# Editing a minibinder against a Hypocreales 4'-phosphopantetheinyl transferase domain

The starting design is an 84-residue, three-helix minibinder that rests mainly its first and third helices against the target, a 4'-phosphopantetheinyl transferase domain-containing protein from Hypocreales. All structures and outcomes here are computed predictions, not measurements.

Target sequence: MKPPRFFPLPINIGTDICQISRIQAIVSGPRGSRFVDRILAPEERQTMKQRGLDVAESKNRESQSYADDLRKQAAFLAGRFAAKEAAIKAHSHRRLTFHDVIIEPRRNLLPEVSGSRLGSGPPVARIKGKTEADEDETAMVSISHDGDYATAVVLAHDPSVTRAPEA

Starting design: DEAARLRAENEDLLDGLRFETLDDAERFARPDPLDTPEQVAYRAEARDFLRRFEALAAEAERDPSRLPELERLFDDYLDRVTAR

Structure prediction before any mutation:
């Protein structure tokens, strides 16, 4: 029986699906702040704040306005959670943390190319290098929301996929 | 009543911790024949954590006073594997 050929490109794929209502329950509960800090790196928390997705702690927790805000925050977090999980699965040769993966607009990585927000594709994942001396890598990510779910797919560099290393 | 409400809140906390723990189980604990020695090592660490987590989670279902211990187990594991 002949073994199959190795996949010819040093890439791997990851996917994840995340239920928004489960994120909403966690965020509104006693560990919500801890959960958000675990998932979002500081620059990503700043992005969430700039998009008006922070939920005011002083709001009436029984109001429809609070519920709507919480749902929007949960949907955003679910998308980022799914994207980071997918990235971690795709980048399997190194154990990544959620803060090692930054989801950002494509224009941040290619500011002089016509990849502006007017013509840019999906966001990208920036995977931080292992040390300050190592360069960050990019990975392609696509995020979708529908109903109570967010899902993501990531394509990332994985040198272990193509062949055995030299001894 | 108050006891029923506290029990429901404790169940929500436990469900959230289990949701977060399931991600580690799916991501890291499952062995693969092509694993490197490094991957074998952190998969074994993840399996050990899951064994301890499930045992304590079952106890916490019956005795909610064990929930802080379960949270500590979870947070300690995450701190170790994410911060180095």
């Amino acid at each position: 029986m002949k073994p199959p050929r190795f996949f010819p490109l040093p890439i791997n794929i990851g996917t994840d699906i995340c239920q928004i209502s489960r994120i909403q329950a966690i965020v509104s509960g006693p560990r919500g702040s801890r959960f958000v800090d675990r998932i979002l790196a500081p620059e990503e928390r700043q992005t969430m704040k700039q998009r008006g997705l922070d939920v005011a702690e002083s709001k009436n927790r029984e109001s429809q306005s609070y519920a709507d805000d919480l749902r929007k925050q949960a949907a955003f977090l679910a998308g980022r959670f799914a994207a980071k999980e997918a990235a971690i699965k795709a980048h399997s040769h190194r154990r990544l943390t959620f803060h090692d993966v930054i989801i950002e607009p494509r224009r941040n990585l290619l500011p002089e190319v016509s990849g502006s927000r007017l013509g840019s594709g999906p966001p990208v994942a920036r995977i931080k290098g292992k040390t300050e001396a190592d360069e960050d890598e990019t990975a392609m990510v696509s995020i979708s929301h529908d109903g109570d779910y967010a899902t993501a797919v990531v394509l990332a560099h994985d040198p272990s996929v193509t062949r055995a290393p030299e001894a | 009543d108050e006891a029923a409400r506290l029990r429901a809140e404790n169940e929500d906390l436990l469900d959230g911790l289990r949701f977060e723990t399931l991600d580690d189980a799916e991501r890291f604990a499952r062995p693969d024949p092509l694993d490197t020695p490094e991957q074998v090592a952190y998969r074994a660490e993840a399996r050990d954590f899951l064994r301890r987590f499930e045992a304590l989670a079952a106890e916490a279902e019956r005795d909610p006073s064990r929930l802080p211990e379960l949270e500590r187990l979870f947070d300690d594991y995450l701190d170790r594997v994410t911060a180095r």

On binder helix 1, F19 sits among target R22, I23, I26 and F81, while R27 pairs with target E85 and F28 lies against target I88 and R95. On helix 3, E71 and D75 form salt bridges with target R31, and D75 also reaches target R34. Residues below belong to the binder unless marked as the target's.

## Round 1: D to A at position 23, D to Y at position 75

This pair ranks far worse than the start, and no reliable binding arrangement emerges. A23 removes a negative charge near target D16 and E85, while Y75 removes the carboxylate that pairs with target R31 and R34. Losing those salt bridges is a plausible cause, but neither edit is tested alone.

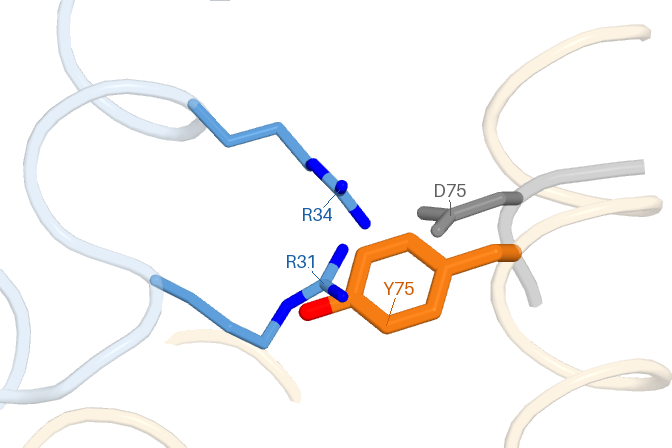
D to Y at position 75 is overlaid on the earlier pose, with the old side chain gray, the new one orange and target R31 and R34 blue. The close-ups each come from a single predicted structure, whose polar contacts are dashed; the text follows the consensus of the predictions, so the two can differ.

## Round 2: F to I at position 19

The modelled interaction gets much weaker, and the binder cannot be placed with confidence. Isoleucine is still hydrophobic, but its smaller, branched shape probably cannot fill the space the ring occupies among target R22, I23, I26 and F81.

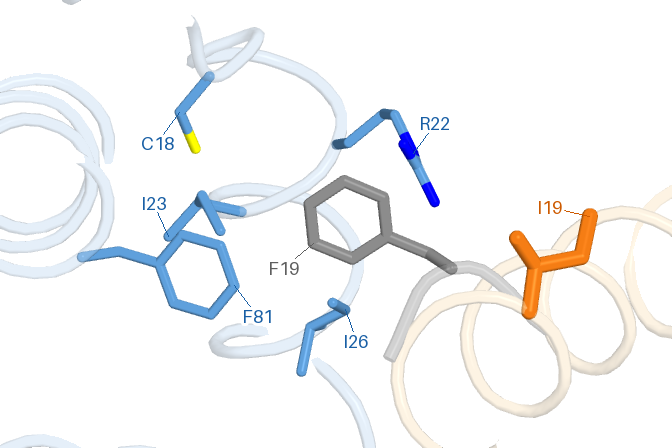
F to I at position 19 is shown among target C18, R22, I23, I26 and F81.

## Round 3: D to I at position 24, T to E at position 82

Together these edits rank better, giving a new best design so far. I24 on helix 1 gives up a salt bridge with target R95 and finds no lasting partner. E82 on helix 3 keeps the contact with target T97 and adds a salt bridge with target R38. A longer, acidic side chain suits this basic patch, though either edit could supply the gain.

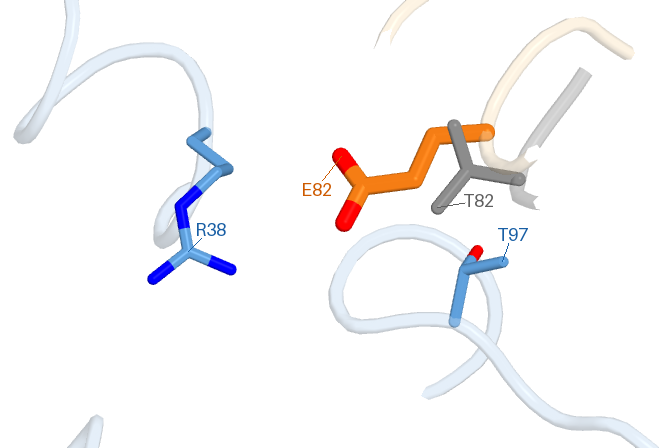
T to E at position 82 appears beside target R38 and T97.

## Round 4: F to Q at position 19

Glutamine is predicted to be deleterious. It only grazes target R22 and loses the packing against target I23, I26 and F81, as might be expected of a polar amide. New salt bridges from E20 to target R31 and D23 to target R22 do not compensate.

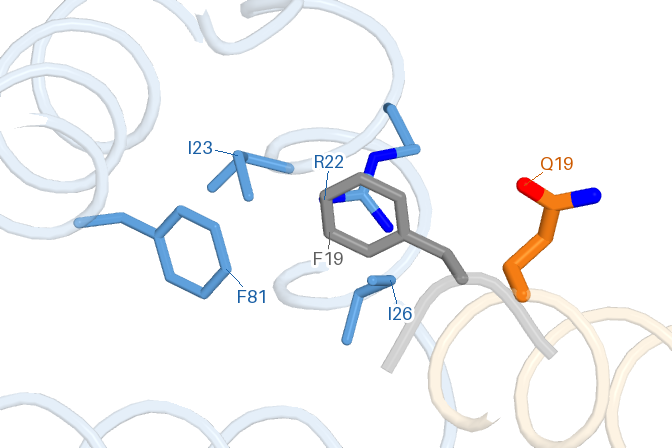
F to Q at position 19 is shown with target R22, I23, I26 and F81.

## Round 5: L to D at position 34

The modelled interaction gets stronger, and the edit is carried forward. Neither side chain at this loop position contacts the target consistently. The binder shifts, bringing E20 against target I26 and giving R27 a backbone hydrogen bond to target R95, while the D75 bridge to target R34 is among the contacts lost. Extra negative charge may suit the arginine-rich site, but no direct contact explains the gain.

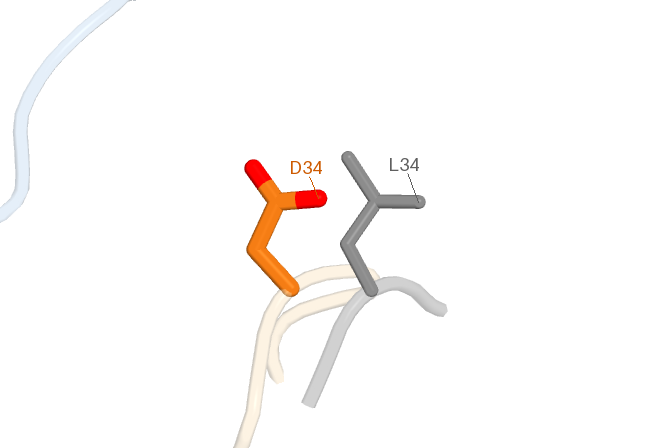
L to D at position 34 is shown with the old binder overlaid on the new pose and no target residue close enough to draw.

## Round 6: R to I at position 27, F to W at position 74

The variant ranks far below the best design so far, and its placement is uncertain. Before the edits, R27 lies against target F98 and makes the backbone hydrogen bond to target R95, while F74 on helix 3 rests on target R31. Isoleucine may lack the reach, or tryptophan may be too bulky.

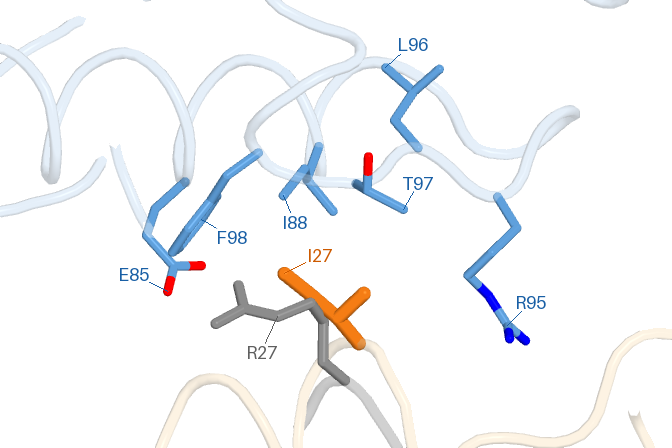
R to I at position 27 is shown near target E85, I88, R95 and F98.

## Round 7: D to R at position 15, F to S at position 19

These helix 1 edits are predicted to be strongly deleterious. Reversing the charge at position 15 removes a salt bridge with target R22. Small, polar S19 retains only target I26 from the ring's partners, and the binder shifts. Both losses could contribute.

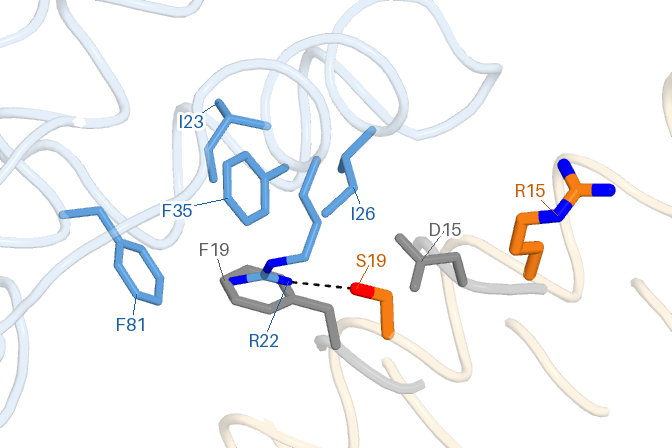
F to S at position 19 and D to R at position 15 appear with target R22, I23, I26, F35 and F81.

## Round 8: F to H at position 19

Histidine ranks far worse, yielding no dependable model of the complex. Its ring is flat but smaller and more polar, which suggests that aromatic character alone does not satisfy the patch around target I23, I26 and F81.

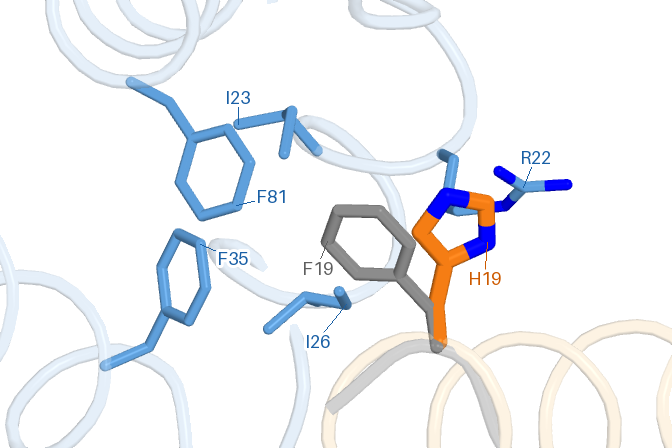
F to H at position 19 is overlaid on the earlier pose among target R22, I23, I26, F35 and F81.

## Round 9: P to Y at position 31, R to D at position 43

With this pair, the modelled interaction gets weaker. In the loop, Y31 loses proline's light contact with target R95. On helix 2, D43 turns a like-charge encounter with that same arginine into a salt bridge. This looks favorable locally, but the binder shifts and D15 loses its bridge to target R22. Removing proline may also loosen the loop.

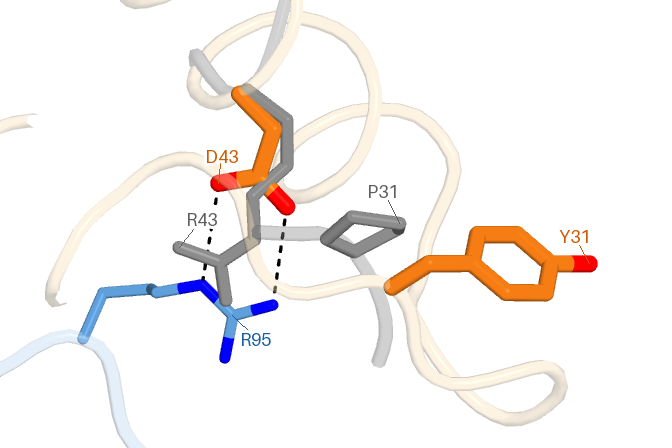
R to D at position 43 and P to Y at position 31 appear near target R95, with the old binder overlaid on the new pose.

## Round 10: E to D at position 71

This conservative edit is predicted to be highly deleterious, leaving the binder without a reliable placement. E71 both lies against target R31 and pairs with its charge. Aspartate is one methylene shorter, so reach may be what is missing.

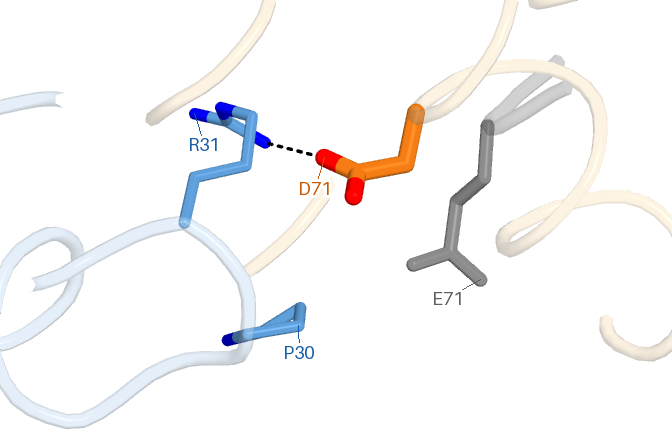
E to D at position 71 is shown beside target P30 and R31.

## Round 11: D to L at position 32, F to V at position 74

The combination ranks better and becomes the best design so far. In the loop, L32 trades a salt bridge with target R95 for packing against target R94 and R95, whose long side chains offer nonpolar surface. The smaller V74 only brushes target R31. As the binder shifts, I24 meets target F98, and L13 and E20 engage target R31. The new packing may explain the gain, but the two edits' shares are unknown.

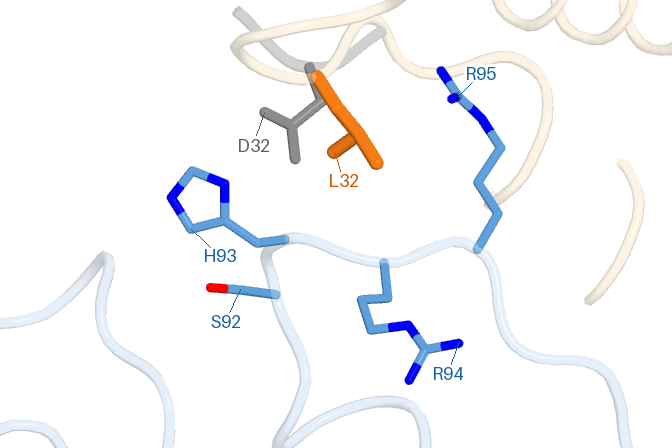
D to L at position 32 appears with target S92, H93, R94 and R95, with the old binder overlaid on the new pose.

## Round 12: E to G at position 20

Glycine is predicted to be neutral and is not kept. Salt bridges with target R31 and R38 and packing against target F35 give way to glancing contacts with target F81, E85 and F98. The contacts do not explain why this costs so little.

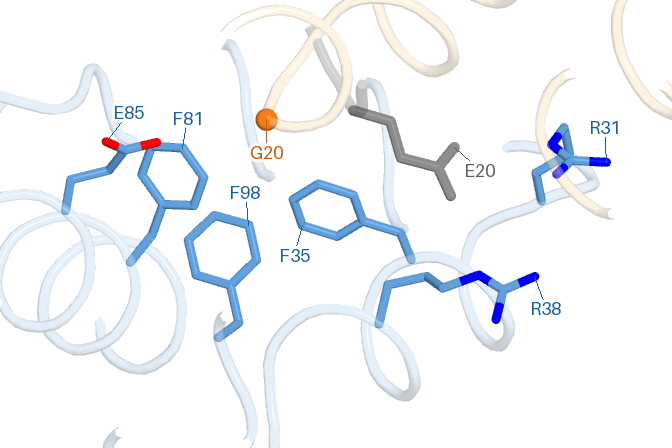
E to G at position 20 is shown with target R31, F35, R38, F81, E85 and F98.

## Round 13: R to P at position 30

Proline makes the modelled interaction much weaker. The loop loses its backbone hydrogen bond from position 30 to target R95, and R27, F28 and L32 lose contacts with target E85, L96 and R94, respectively. Proline restricts the backbone and has no amide hydrogen, so it probably distorts this whole stretch.

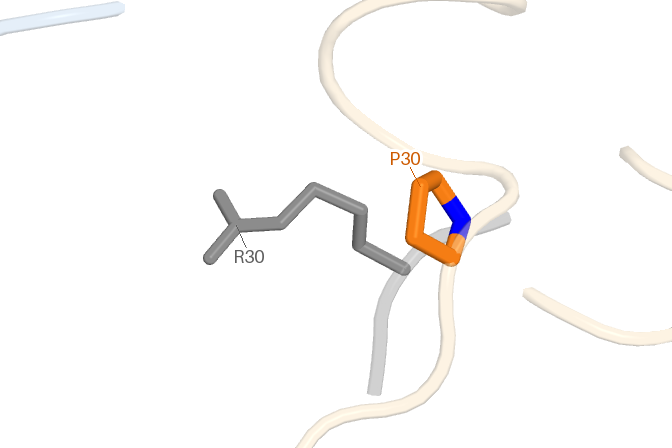
R to P at position 30 is shown with the old binder overlaid on the new pose and no target residue within drawing range.

## Round 14: L to Y at position 17, R to Y at position 43

The two tyrosines rank far worse. Y17 rests on target R31 as leucine does, and Y43 removes a like charge near target R95 without forming a steady contact. F28 moves from target L96 to target T97. These modest changes do not clearly explain so large a drop.

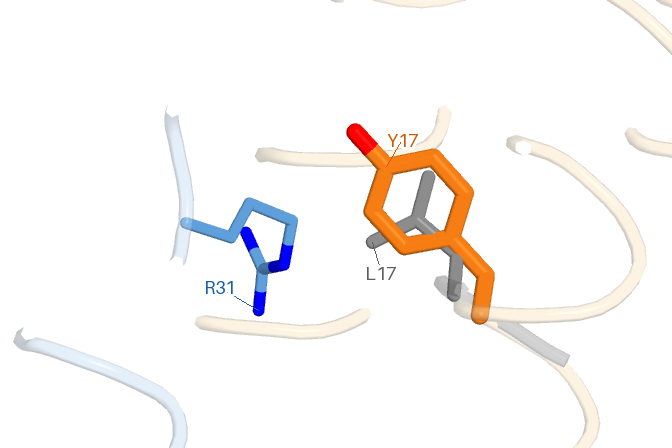
L to Y at position 17 appears against target R31.

## Round 15: L to Y at position 32, D to E at position 35

The ranking is essentially unchanged, so neither loop edit is kept. Y32 extends leucine's packing to target S92 and H93, and E35 preserves the salt bridge with target R95. Elsewhere, D15 loses its bridge to target R22, perhaps offsetting the broader contact.

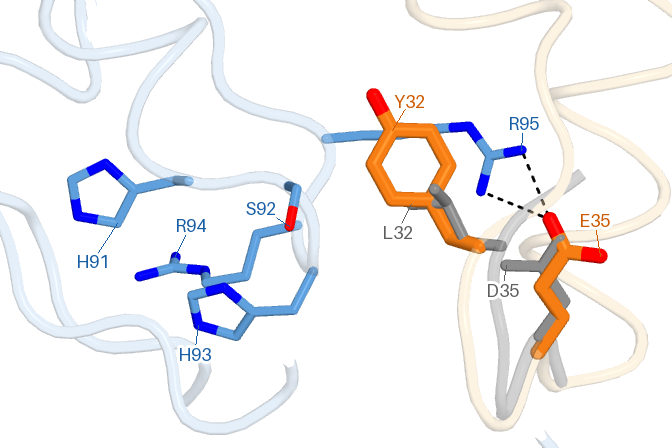
L to Y at position 32 and D to E at position 35 are shown along target H91 through R95.

## Round 16: F to S at position 28

Serine ranks worse. The backbone hydrogen bond to target R95 survives, but packing against target R95 and L96 disappears, as does the E20 bridge to target R38. A new hydrogen bond from Q39 to target R95 does not make up the difference, suggesting that the ring's nonpolar surface matters.

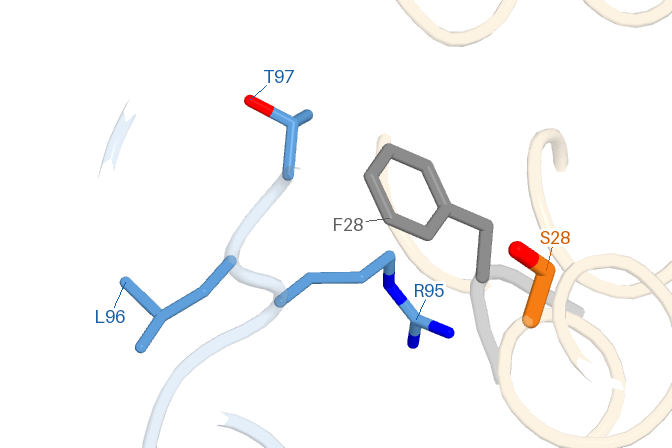
F to S at position 28 is shown beside target R95, L96 and T97.

## Round 17: E to Q at position 71

The modelled interaction stays about as strong, and E71 is retained. Q71 replaces the salt bridge to target R31 with a hydrogen bond, while D79 gains a bridge to target R34. Set beside the aspartate result, this suggests that length matters more than charge here.

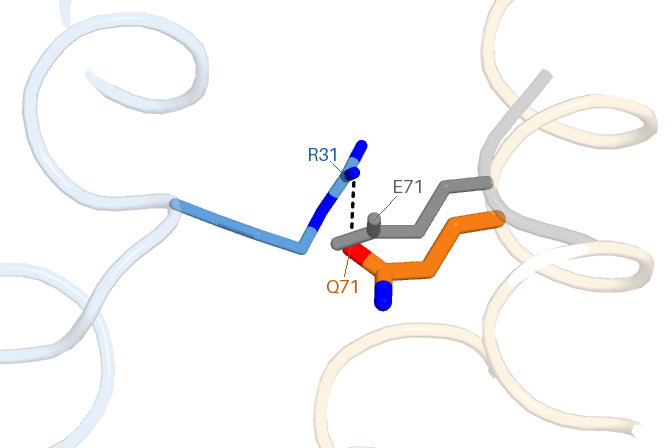
E to Q at position 71 appears next to target R31.

## The edits carried forward

The design from round 11 is the best overall and ranks far better than the start. It carries D to I at position 24, D to L at position 32, L to D at position 34, F to V at position 74 and T to E at position 82.

Final design: DEAARLRAENEDLLDGLRFETLDIAERFARPLPDDTPEQVAYRAEARDFLRRFEALAAEAERDPSRLPELERLVDDYLDRVEAR

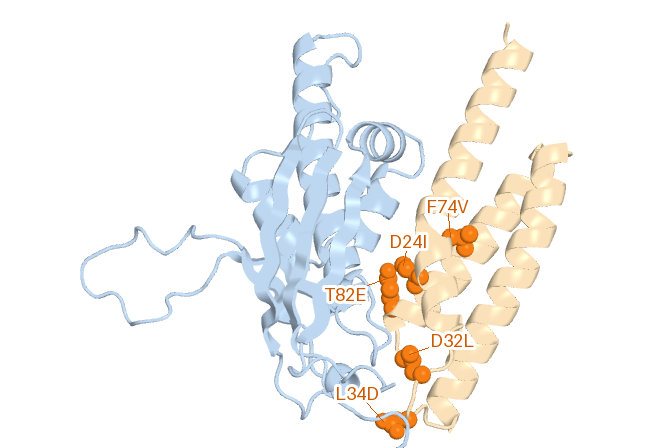
The final complex shows the target in pale blue and the binder in pale orange, with side chains that differ from the start as orange spheres.

## What this target wants from a binder

The predictions most clearly favor phenylalanine at position 19, seated among target R22, I23, I26, F35 and F81. Along target R94 to L96, they favor a large nonpolar side chain at position 28 and a backbone free to hydrogen bond at position 30. The best design adds hydrophobic contacts from I24 and L32 and keeps R27 paired with target E85, although these positions change only in paired edits.

Around this core, the favored design sets acidic residues against target arginines: D15 at target R22, D35 at target R95, and E71, D75 and D79 across target R31, R34 and R38. Not every salt bridge appears essential, since position 20 tolerates glycine and position 71 accepts glutamine. The predictions argue against smaller or polar replacements at position 19, serine at position 28, proline at position 30 and a shortened side chain at position 71.